Reading a Nanobody Interface, One Substitution at a Time

The target is the DNA ligase D 3'-phosphoesterase domain-containing protein from Archaea, and the binder is a nanobody.
Target sequence: MPIFVVHSHFARNHHYDLRLEFNGALKSWAVPKEPPLNHGVKRLAIQVPNHPLSYAKFQGKIKEGYGKGIVKIWDKGTFKTISKSKNKIEVNFKGRKLKGRYALVLFRKPKQWLFFKEKI
Starting binder sequence: QVQLVESGGGLVQAGGSLRLSCAASGNIHGIIYMGWYRQTPGSQRELVATIGPGSASGAGNTNYVDSVKGRFTISGDNAKNTVYLQMSSLKPEDTAVYYCNLQLINFGRFGAYDYWGQGTQVTVSS

Predicted complex (target, then binder):
Amino acid sequence: MPIFVVHSHFARNHHYDLRLEFNGALKSWAVPKEPPLNHGVKRLAIQVPNHPLSYAKFQGKIKEGYGKGIVKIWDKGTFKTISKSKNKIEVNFKGRKLKGRYALVLFRKPKQWLFFKEKI
Amino acid sequence: QVQLVESGGGLVQAGGSLRLSCAASGNIHGIIYMGWYRQTPGSQRELVATIGPGSASGAGNTNYVDSVKGRFTISGDNAKNTVYLQMSSLKPEDTAVYYCNLQLINFGRFGAYDYWGQGTQVTVSS
């Protein structure tokens, strides 16, 4: 089953990185606030370049540069794809924190998405 | 507010090597991804390689298009605000204008901005 990871990046601007495995790579979004655990909360998610699949295991200190800080795994697990189009991704997460049906919806092209837990 | 200056392009024989450099300057606040794209006449720019926040060794924070894997290496020097593309085993198909890109993510007022260099020509002769 495809993997996901959410990194918490304690840098100058604390943020989260949502990473989903598609086609052997990590499709990635930078999320300025903690991912939602309940429906009714929508988070801005800005699409960033894909990362290698091996990056899912990364934790540690980034010593130099614009991303300098500490990276921790906030959540990890697997997911099933419910649907996927260029403008919408629906998944069912099996993580420790992210569980159940979630959506990423492109709301401002080309890179600005909303990330939220769906109402079931 | 951000300027990118590329260098290192030129004419090279097939099988040869080139190293591209891109220096970034200006008001850089936020999260940065840098990369190289290329374009031939009549086509859209295509991704070549990207590098994000991570260790200076680049392991795990780089991404490449399949056609250049094993031949091209992207790296960064944060002390110099510079990204490099080491190109080896060059093929005539690698002939293109190569553009440096900086994606700046600022969560404050706005989301993401892309900055582009002027481009540097790489020509690979057979």
């Amino acid at each position: 089953m495809p993997i996901f990871v959410v990194h918490s990046h304690f840098a100058r601007n604390h943020h989260y990185d949502l990473r989903l495995e598609f086609n052997g790579a990590l499709k990635s979004w930078a999320v300025p606030k903690e991912p939602p655990l309940n429906h009714g909360v929508k988070r801005l998610a800005i699409q960033v370049p894909n990362h290698p699949l091996s990056y899912a295991k990364f934790q540690g200190k980034i010593k130099e540069g614009y991303g300098k800080g500490i990276v921790k795994i906030w959540d990890k697990g697997t997911f099933k794809t419910i649907s996927k189009s260029k403008n919408k991704i629906e998944v069912n997460f099996k993580g420790r924190k992210l569980k159940g049906r979630y959506a990423l919806v492109l709301f401002r092209k080309p890179k600005q998405w909303l990330f939220f837990k769906e109402k079931i | 507010q951000v300027q990118l200056v590329e260098s290192g392009g030129g004419l090279v024989q097939a099988g040869g090597s080139l190293r591209l450099s891109c220096a970034a300057s200006g008001n850089i606040h936020g999260i940065i991804y840098m990369g190289w794209y290329r374009q031939t006449p009549g086509s859209q720019r295509e991704l070549v390689a990207t590098i994000g926040p991570g260790s200076a060794s680049g392991a795990g924070n780089t991404n490449y298009v399949d056609s250049v894997k094993g031949r091209f290496t992207i790296s960064g020097d944060n002390a110099k605000n510079t990204v490099y593309l080491q190109m080896s085993s060059l093929k005539p198909e690698d002939t293109a204008v190569y553009y440096c890109n900086l994606q700046l993510i600022n969560f404050g007022r706005f989301g993401a901005y892309d900055y582009w260099g002027q481009g540097t020509q790489v020509t690979v002769s057979s």
Every structure and every effect described here is computed by a prediction model that judges the interface, and no experiment has confirmed any of it; residues are numbered sequentially along each chain shown.

Trial 1: What happens to the starting design when two CDR substitutions, G30->N in CDR1 and F107->N in CDR3, are made together?

Prediction: The pair is computed to be strongly unfavorable, so the starting design stays the best so far. In that design, binder F107 packs against target H15, A30, V31, P32 and I46, while binder G30 only grazes N13 and Y66. With both asparagines the model settles on no reliable pose. A likely reason is that a smaller, polar side chain at 107 is a poor match for such a largely hydrophobic surface.

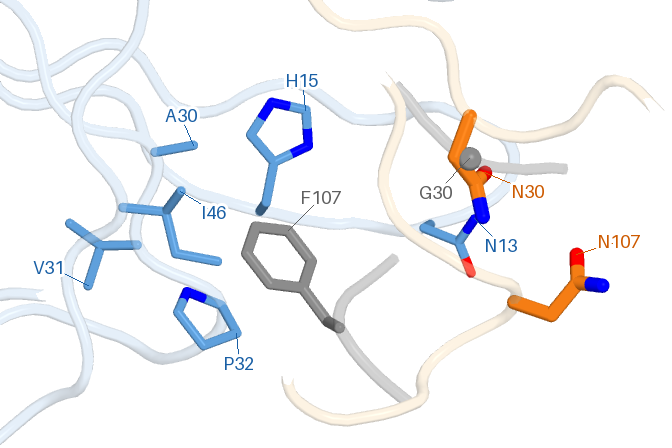
Binder substitutions G30->N and F107->N, laid onto the earlier pose, with the old side chains in gray, the new ones in orange and target residues including H15, A30, P32 and I46 in blue. Each close-up shows one of several predicted models, with close polar atoms joined by dashes; the description keeps to bonds found in a majority of the models.

Trial 2: How does the best design so far respond to two neighboring CDR1 substitutions, I32->R and Y33->L?

Prediction: This is a far poorer predicted binder, and it is not carried forward. Binder I32 packs on target Y66, and binder Y33 lies against target V48, P49 and H51. No dependable pose emerges for the variant, so its new contacts cannot be read. Leucine lacks the aromatic ring of Y33, which may cost packing, but the arginine arrives in the same trial and the two effects cannot be separated.

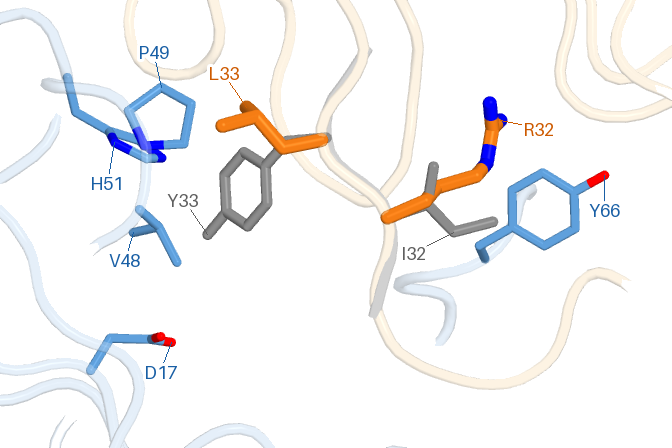
Binder substitutions I32->R and Y33->L, laid onto the earlier pose, near target V48, P49, H51 and Y66.

Trial 3: What if Y33 in CDR1 keeps its ring but loses its hydroxyl, as Y33->F, while CDR2 takes G54->Y?

Prediction: The double substitution is expected to reduce affinity greatly, and the best design so far is unchanged. Binder Y33 packs on target V48, P49 and H51; binder G54 makes only slight contact with Y55 and I62. The model again finds no pose it trusts. The bulk of tyrosine in place of glycine may be hard to accommodate. The contacts do not show what the Y33 hydroxyl contributes.

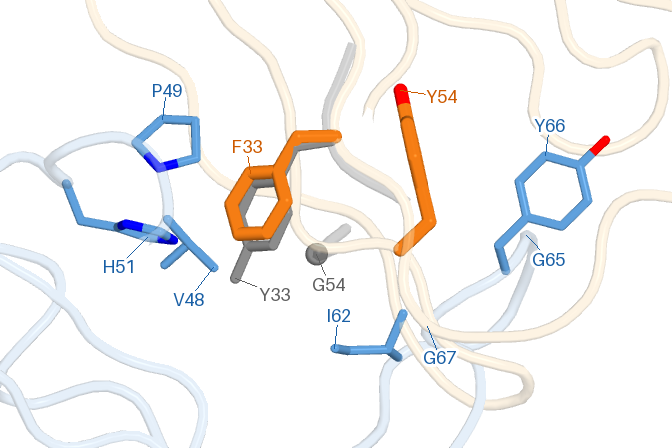
Binder substitutions Y33->F and G54->Y, laid onto the earlier pose, near target V48, P49, H51, I62 and Y66.

Trial 4: Can three substitutions, I32->V in CDR1, P53->V in CDR2 and D114->N in CDR3, be made at once?

Prediction: The triple variant is expected to be a weaker binder, and it is set aside. Before the change, binder I32 packs on target Y66, the backbone of binder P53 hydrogen-bonds to Y55 while its side chain packs on G67, and binder D114 forms a salt bridge with K111. The variant's pose is too uncertain to say which contacts survive. Asparagine is neutral, so it cannot replace that salt bridge; this may be part of the loss.

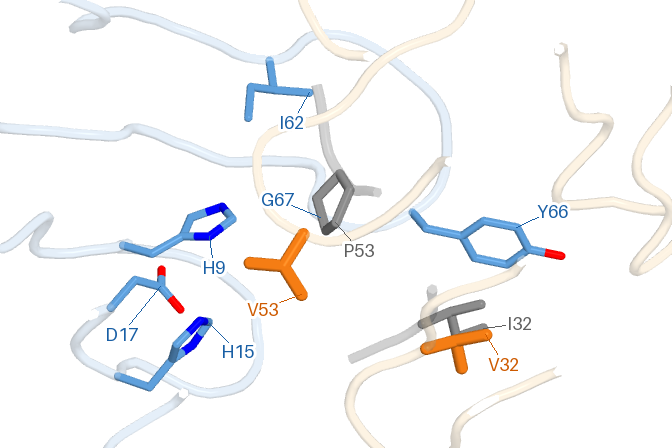
Binder substitutions I32->V and P53->V near target H15, D17, I62, Y66 and G67.

Trial 5: What do two leucines do, one in CDR1 as I31->L and one in CDR3 as Q103->L?

Prediction: The pair is computed to be favorable and becomes the best design so far. Binder L31 still packs on target H15, as I31 does. At 103, the glutamine side chain's hydrogen bond to the backbone of target Q47 is gone, but L103 packs on V48 as well as K111. Unchanged F107 gains N13 and loses V31 and I46. Hydrophobic leucine probably suits V48 better than polar glutamine, though the trial does not isolate either substitution.

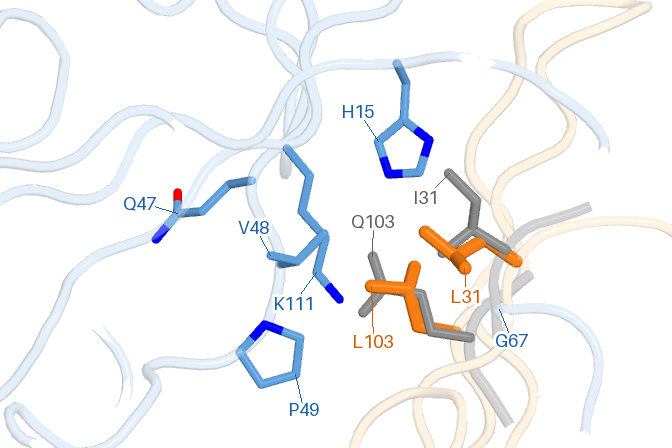
Binder substitutions I31->L and Q103->L near target H15, Q47, V48 and K111.

Trial 6: Starting from the leucine pair, what follows from Y33->N in CDR1 and F107->Y in CDR3?

Prediction: This is a much poorer predicted binder, and the leucine pair remains the best design so far. Binder Y33 packs on target V48, P49 and H51, and binder F107 on N13, H15, A30 and P32. With both substitutions, the model reaches no convincing pose. Asparagine has no ring to cover the surface that Y33 covers, a plausible cost. F107->Y keeps a ring and adds a hydroxyl, and its separate effect stays unknown.

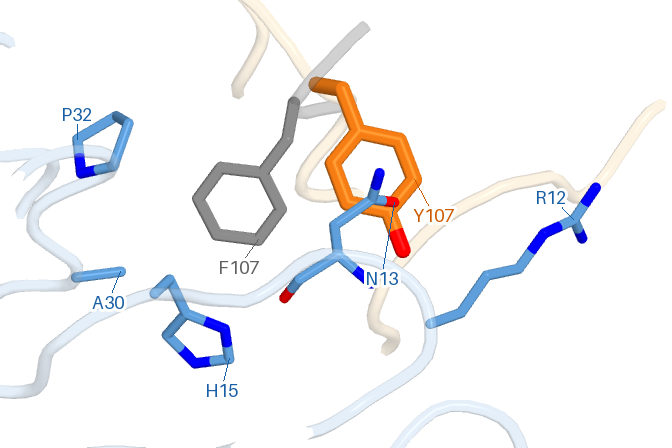
Binder substitution F107->Y, laid onto the earlier pose, near target N13, H15, A30 and P32.

Trial 7: How much changes when I28 in CDR1 is trimmed to valine, I28->V, and CDR3 takes D114->G?

Prediction: The combination is computed to be strongly unfavorable and is not kept. Binder I28 loses both its packing on target Y66 and its backbone hydrogen bond to that residue. Binder D114 loses its salt bridge with K111, as expected, since glycine has no side chain to carry a charge. New contacts, a hydrogen bond from binder H29 to target R12 and packing of binder M34 on Y66, do not make up for this in the prediction.

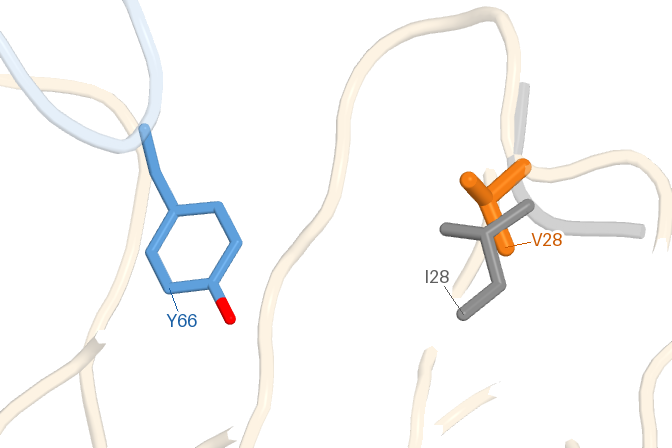
Binder substitution I28->V near target Y66.

Trial 8: What is the effect of S55->G in CDR2 together with A112->V in CDR3?

Prediction: The pair is expected to enhance affinity, and it becomes the best design so far. Binder position 55 has no steady contact with the target before or after. At 112, alanine packs on target I46, while valine packs on both I46 and target Q112. The larger hydrophobic side chain probably covers more surface there, but a contribution from S55->G cannot be ruled out.

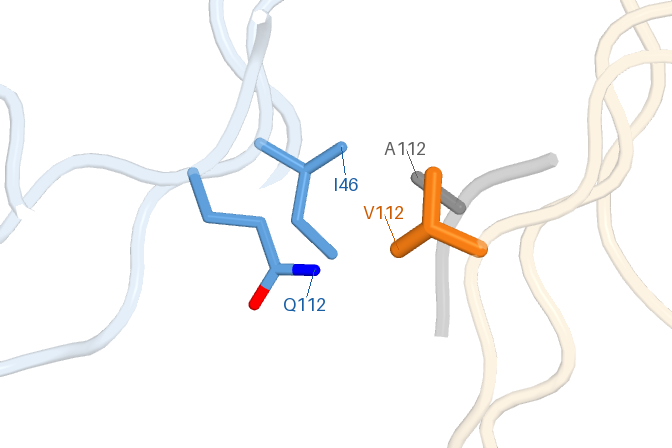
Binder substitution A112->V near target I46 and Q112.

Trial 9: What happens when A56->S in CDR2 is combined with two CDR3 trims, I105->V and F110->A?

Prediction: The triple variant is a poorer predicted binder, so the best design so far stands. Binder V105 keeps the packing on target I46 that I105 has, and position 56 has no steady contact either way. Binder F110, however, packs on target L44 and I46, and A110 touches nothing steadily. Binder Y33 also loses H51. Alanine is probably too small to replace the phenylalanine, though three substitutions changed together.

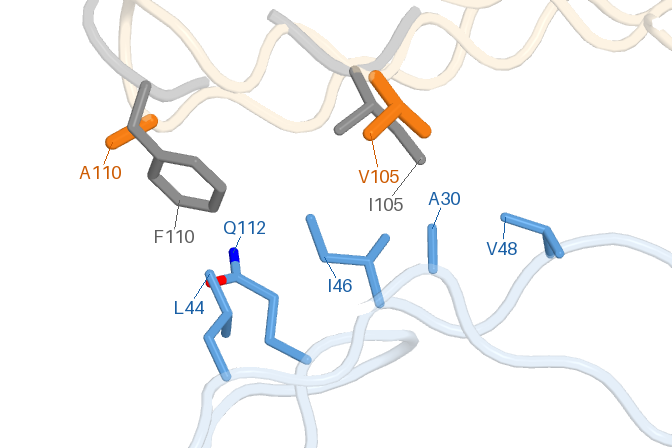
Binder substitutions I105->V and F110->A near target A30, L44, I46 and V48.

Trial 10: What if A56->S and I105->V are made again, this time with A59->W in CDR2 and F110 left alone?

Prediction: This version is expected to be a stronger binder and becomes the best design so far. Binder V105 still packs on target I46, and S56 lightly touches K63 and E64. W59 makes no steady contact, so the contacts do not explain what it adds. Elsewhere, binder P53 gains packing on G67 and F107 regains A30. Set beside the previous trial, the result suggests that A56->S and I105->V are tolerable, and that losing F110 is costly or W59 helpful.

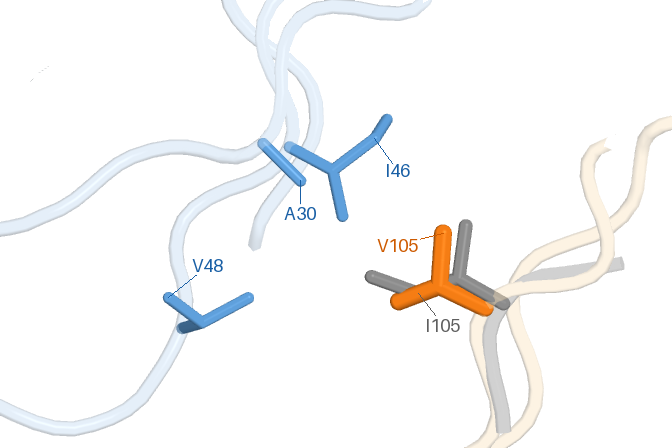
Binder substitution I105->V near target A30, I46 and V48.

Trial 11: How does the design react to G54->M in CDR2 and V112->T in CDR3?

Prediction: The pair is expected to reduce affinity greatly, and it is dropped. Binder T112 still packs on target I46, and position 54 merely trades a faint touch on I62 for one on E64. Yet the whole pose shifts: binder I28 and I32 both leave Y66, and P53 leaves G67. A backbone hydrogen bond from binder G52 to H51 and packing of binder W59 on F58 appear instead. Methionine's bulk in place of glycine may contribute to the shift.

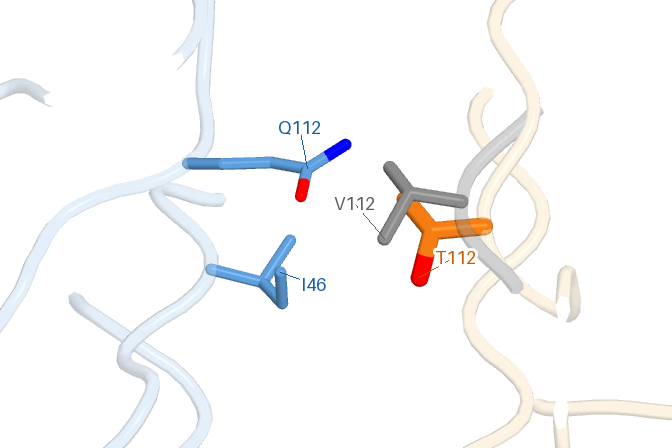
Binder substitution V112->T near target I46 and Q112.

Trial 12: Can CDR3 accept F107->H and D114->L together?

Prediction: The double substitution is computed to be strongly unfavorable, leaving the best design so far in place. Binder F107 packs on target N13, H15, A30 and P32, and binder D114 holds its salt bridge with K111. The model cannot place the variant with confidence. Leucine carries no charge to pair with the lysine, which probably hurts; histidine is also more polar than phenylalanine, and the two changes are not separated.

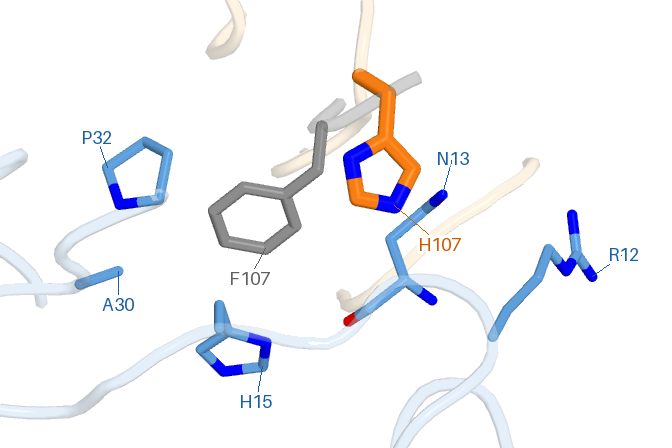
Binder substitution F107->H, laid onto the earlier pose, near target N13, H15, A30 and P32.

Trial 13: What do three small polar replacements do: H29->N in CDR1, G58->S in CDR2 and L103->S in CDR3?

Prediction: The trio is a far poorer predicted binder and is not carried forward. Binder S103 gains a hydrogen bond to target K111 but gives up the packing that L103 has on V48 and K111. Position 29 has no steady contact before or after, and position 58 loses only slight ones. Binder P53 leaves G67, N61 leaves P52, and N81 loses its hydrogen bond to Y66, while N78 gains E64 and V112 gains K111. Serine is probably too small and polar to stand in for leucine.

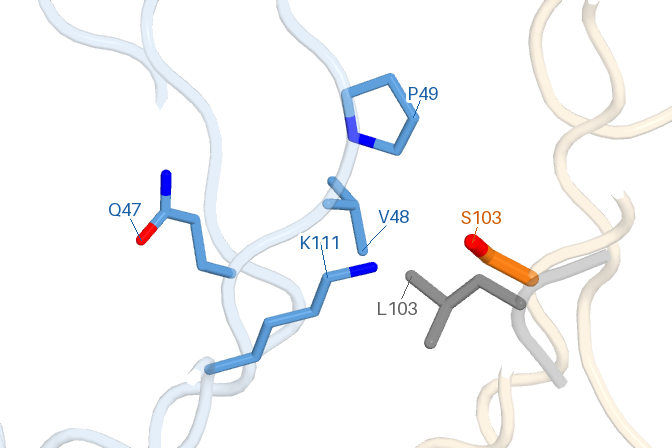
Binder substitution L103->S near target Q47, V48, P49 and K111.

Trial 14: What if the ring at 110 grows, as F110->W in CDR3, while CDR2 takes G54->R?

Prediction: The pair is expected to be a much weaker binder, and the best design so far holds. Binder F110 packs on target P32, L44 and I46, and G54 only brushes I62. No trustworthy pose results. Both new side chains are larger than the old ones, and there may not be room for them, but the trial cannot say which matters more.

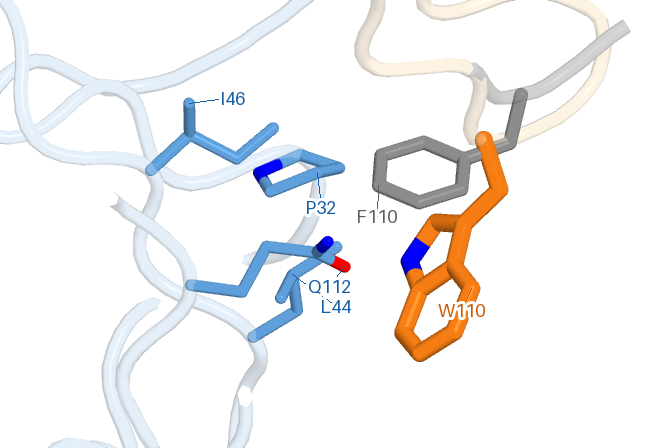
Binder substitution F110->W near target P32, L44, I46 and Q112.

Trial 15: How does the design take L31->I in CDR1, T50->L in CDR2 and F107->G in CDR3?

Prediction: The triple substitution is computed to be strongly unfavorable and is rejected. Binder F107 packs on target N13, H15, A30 and P32, T50 packs on P49, and L31 makes light contact with H9, H15, Y66 and G67. The variant's pose is not reliable enough to read. Glycine has no side chain to replace the phenylalanine's packing, a likely cost, though the other two substitutions may add to it.

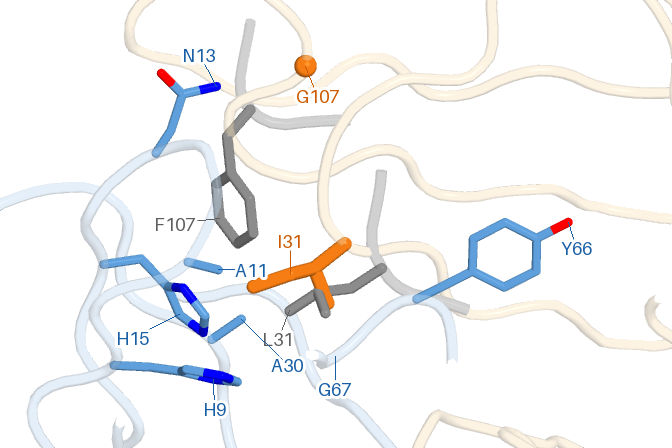
Binder substitutions L31->I and F107->G near target H9, N13, H15, A30, Y66 and G67.

The best design overall is the one from trial 10. It carries I31->L, S55->G, A56->S, A59->W, Q103->L, I105->V and A112->V, and it is computed to be far more favorable than the starting design.
Final binder sequence: QVQLVESGGGLVQAGGSLRLSCAASGNIHGLIYMGWYRQTPGSQRELVATIGPGGSSGWGNTNYVDSVKGRFTISGDNAKNTVYLQMSSLKPEDTAVYYCNLLLVNFGRFGVYDYWGQGTQVTVSS

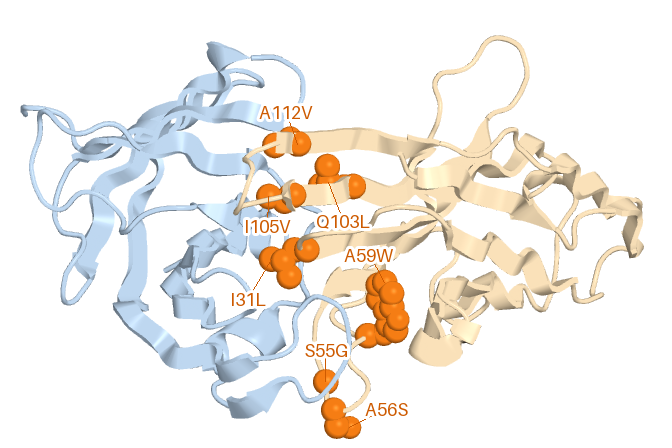
The whole final complex, with the target in pale blue, the binder in pale orange and the side chains that differ from the start as orange spheres.

What does this target want from a binder? The predictions favor a hydrophobic CDR3 against target A30, P32, L44, I46 and V48. Phenylalanine is favored at binder 107: asparagine, tyrosine, histidine and glycine all come out far worse, though always with a partner substitution. Phenylalanine also looks best at 110, where alanine and tryptophan both appear in losing combinations. Leucine at 103 and valine at 112 are favored over the alternatives tried, and valine at 105 keeps the contact with I46.

Target K111 calls for a negative charge, and D114 supplies it; every variant without that aspartate fares worse, again never alone. Around target Y66, the predictions favor keeping I28 and I32, and tyrosine at 33 for V48 and P49. In CDR2, glycine at 54 seems worth keeping, since tyrosine, methionine and arginine all appear in much poorer variants.

What to avoid, then, is polar or undersized side chains where CDR3 meets the hydrophobic surface, loss of the charge at 114, and bulk at 54. The gain that came with W59 remains unexplained by its contacts, and most of these lessons rest on combined substitutions, so single changes would be the clearest next test.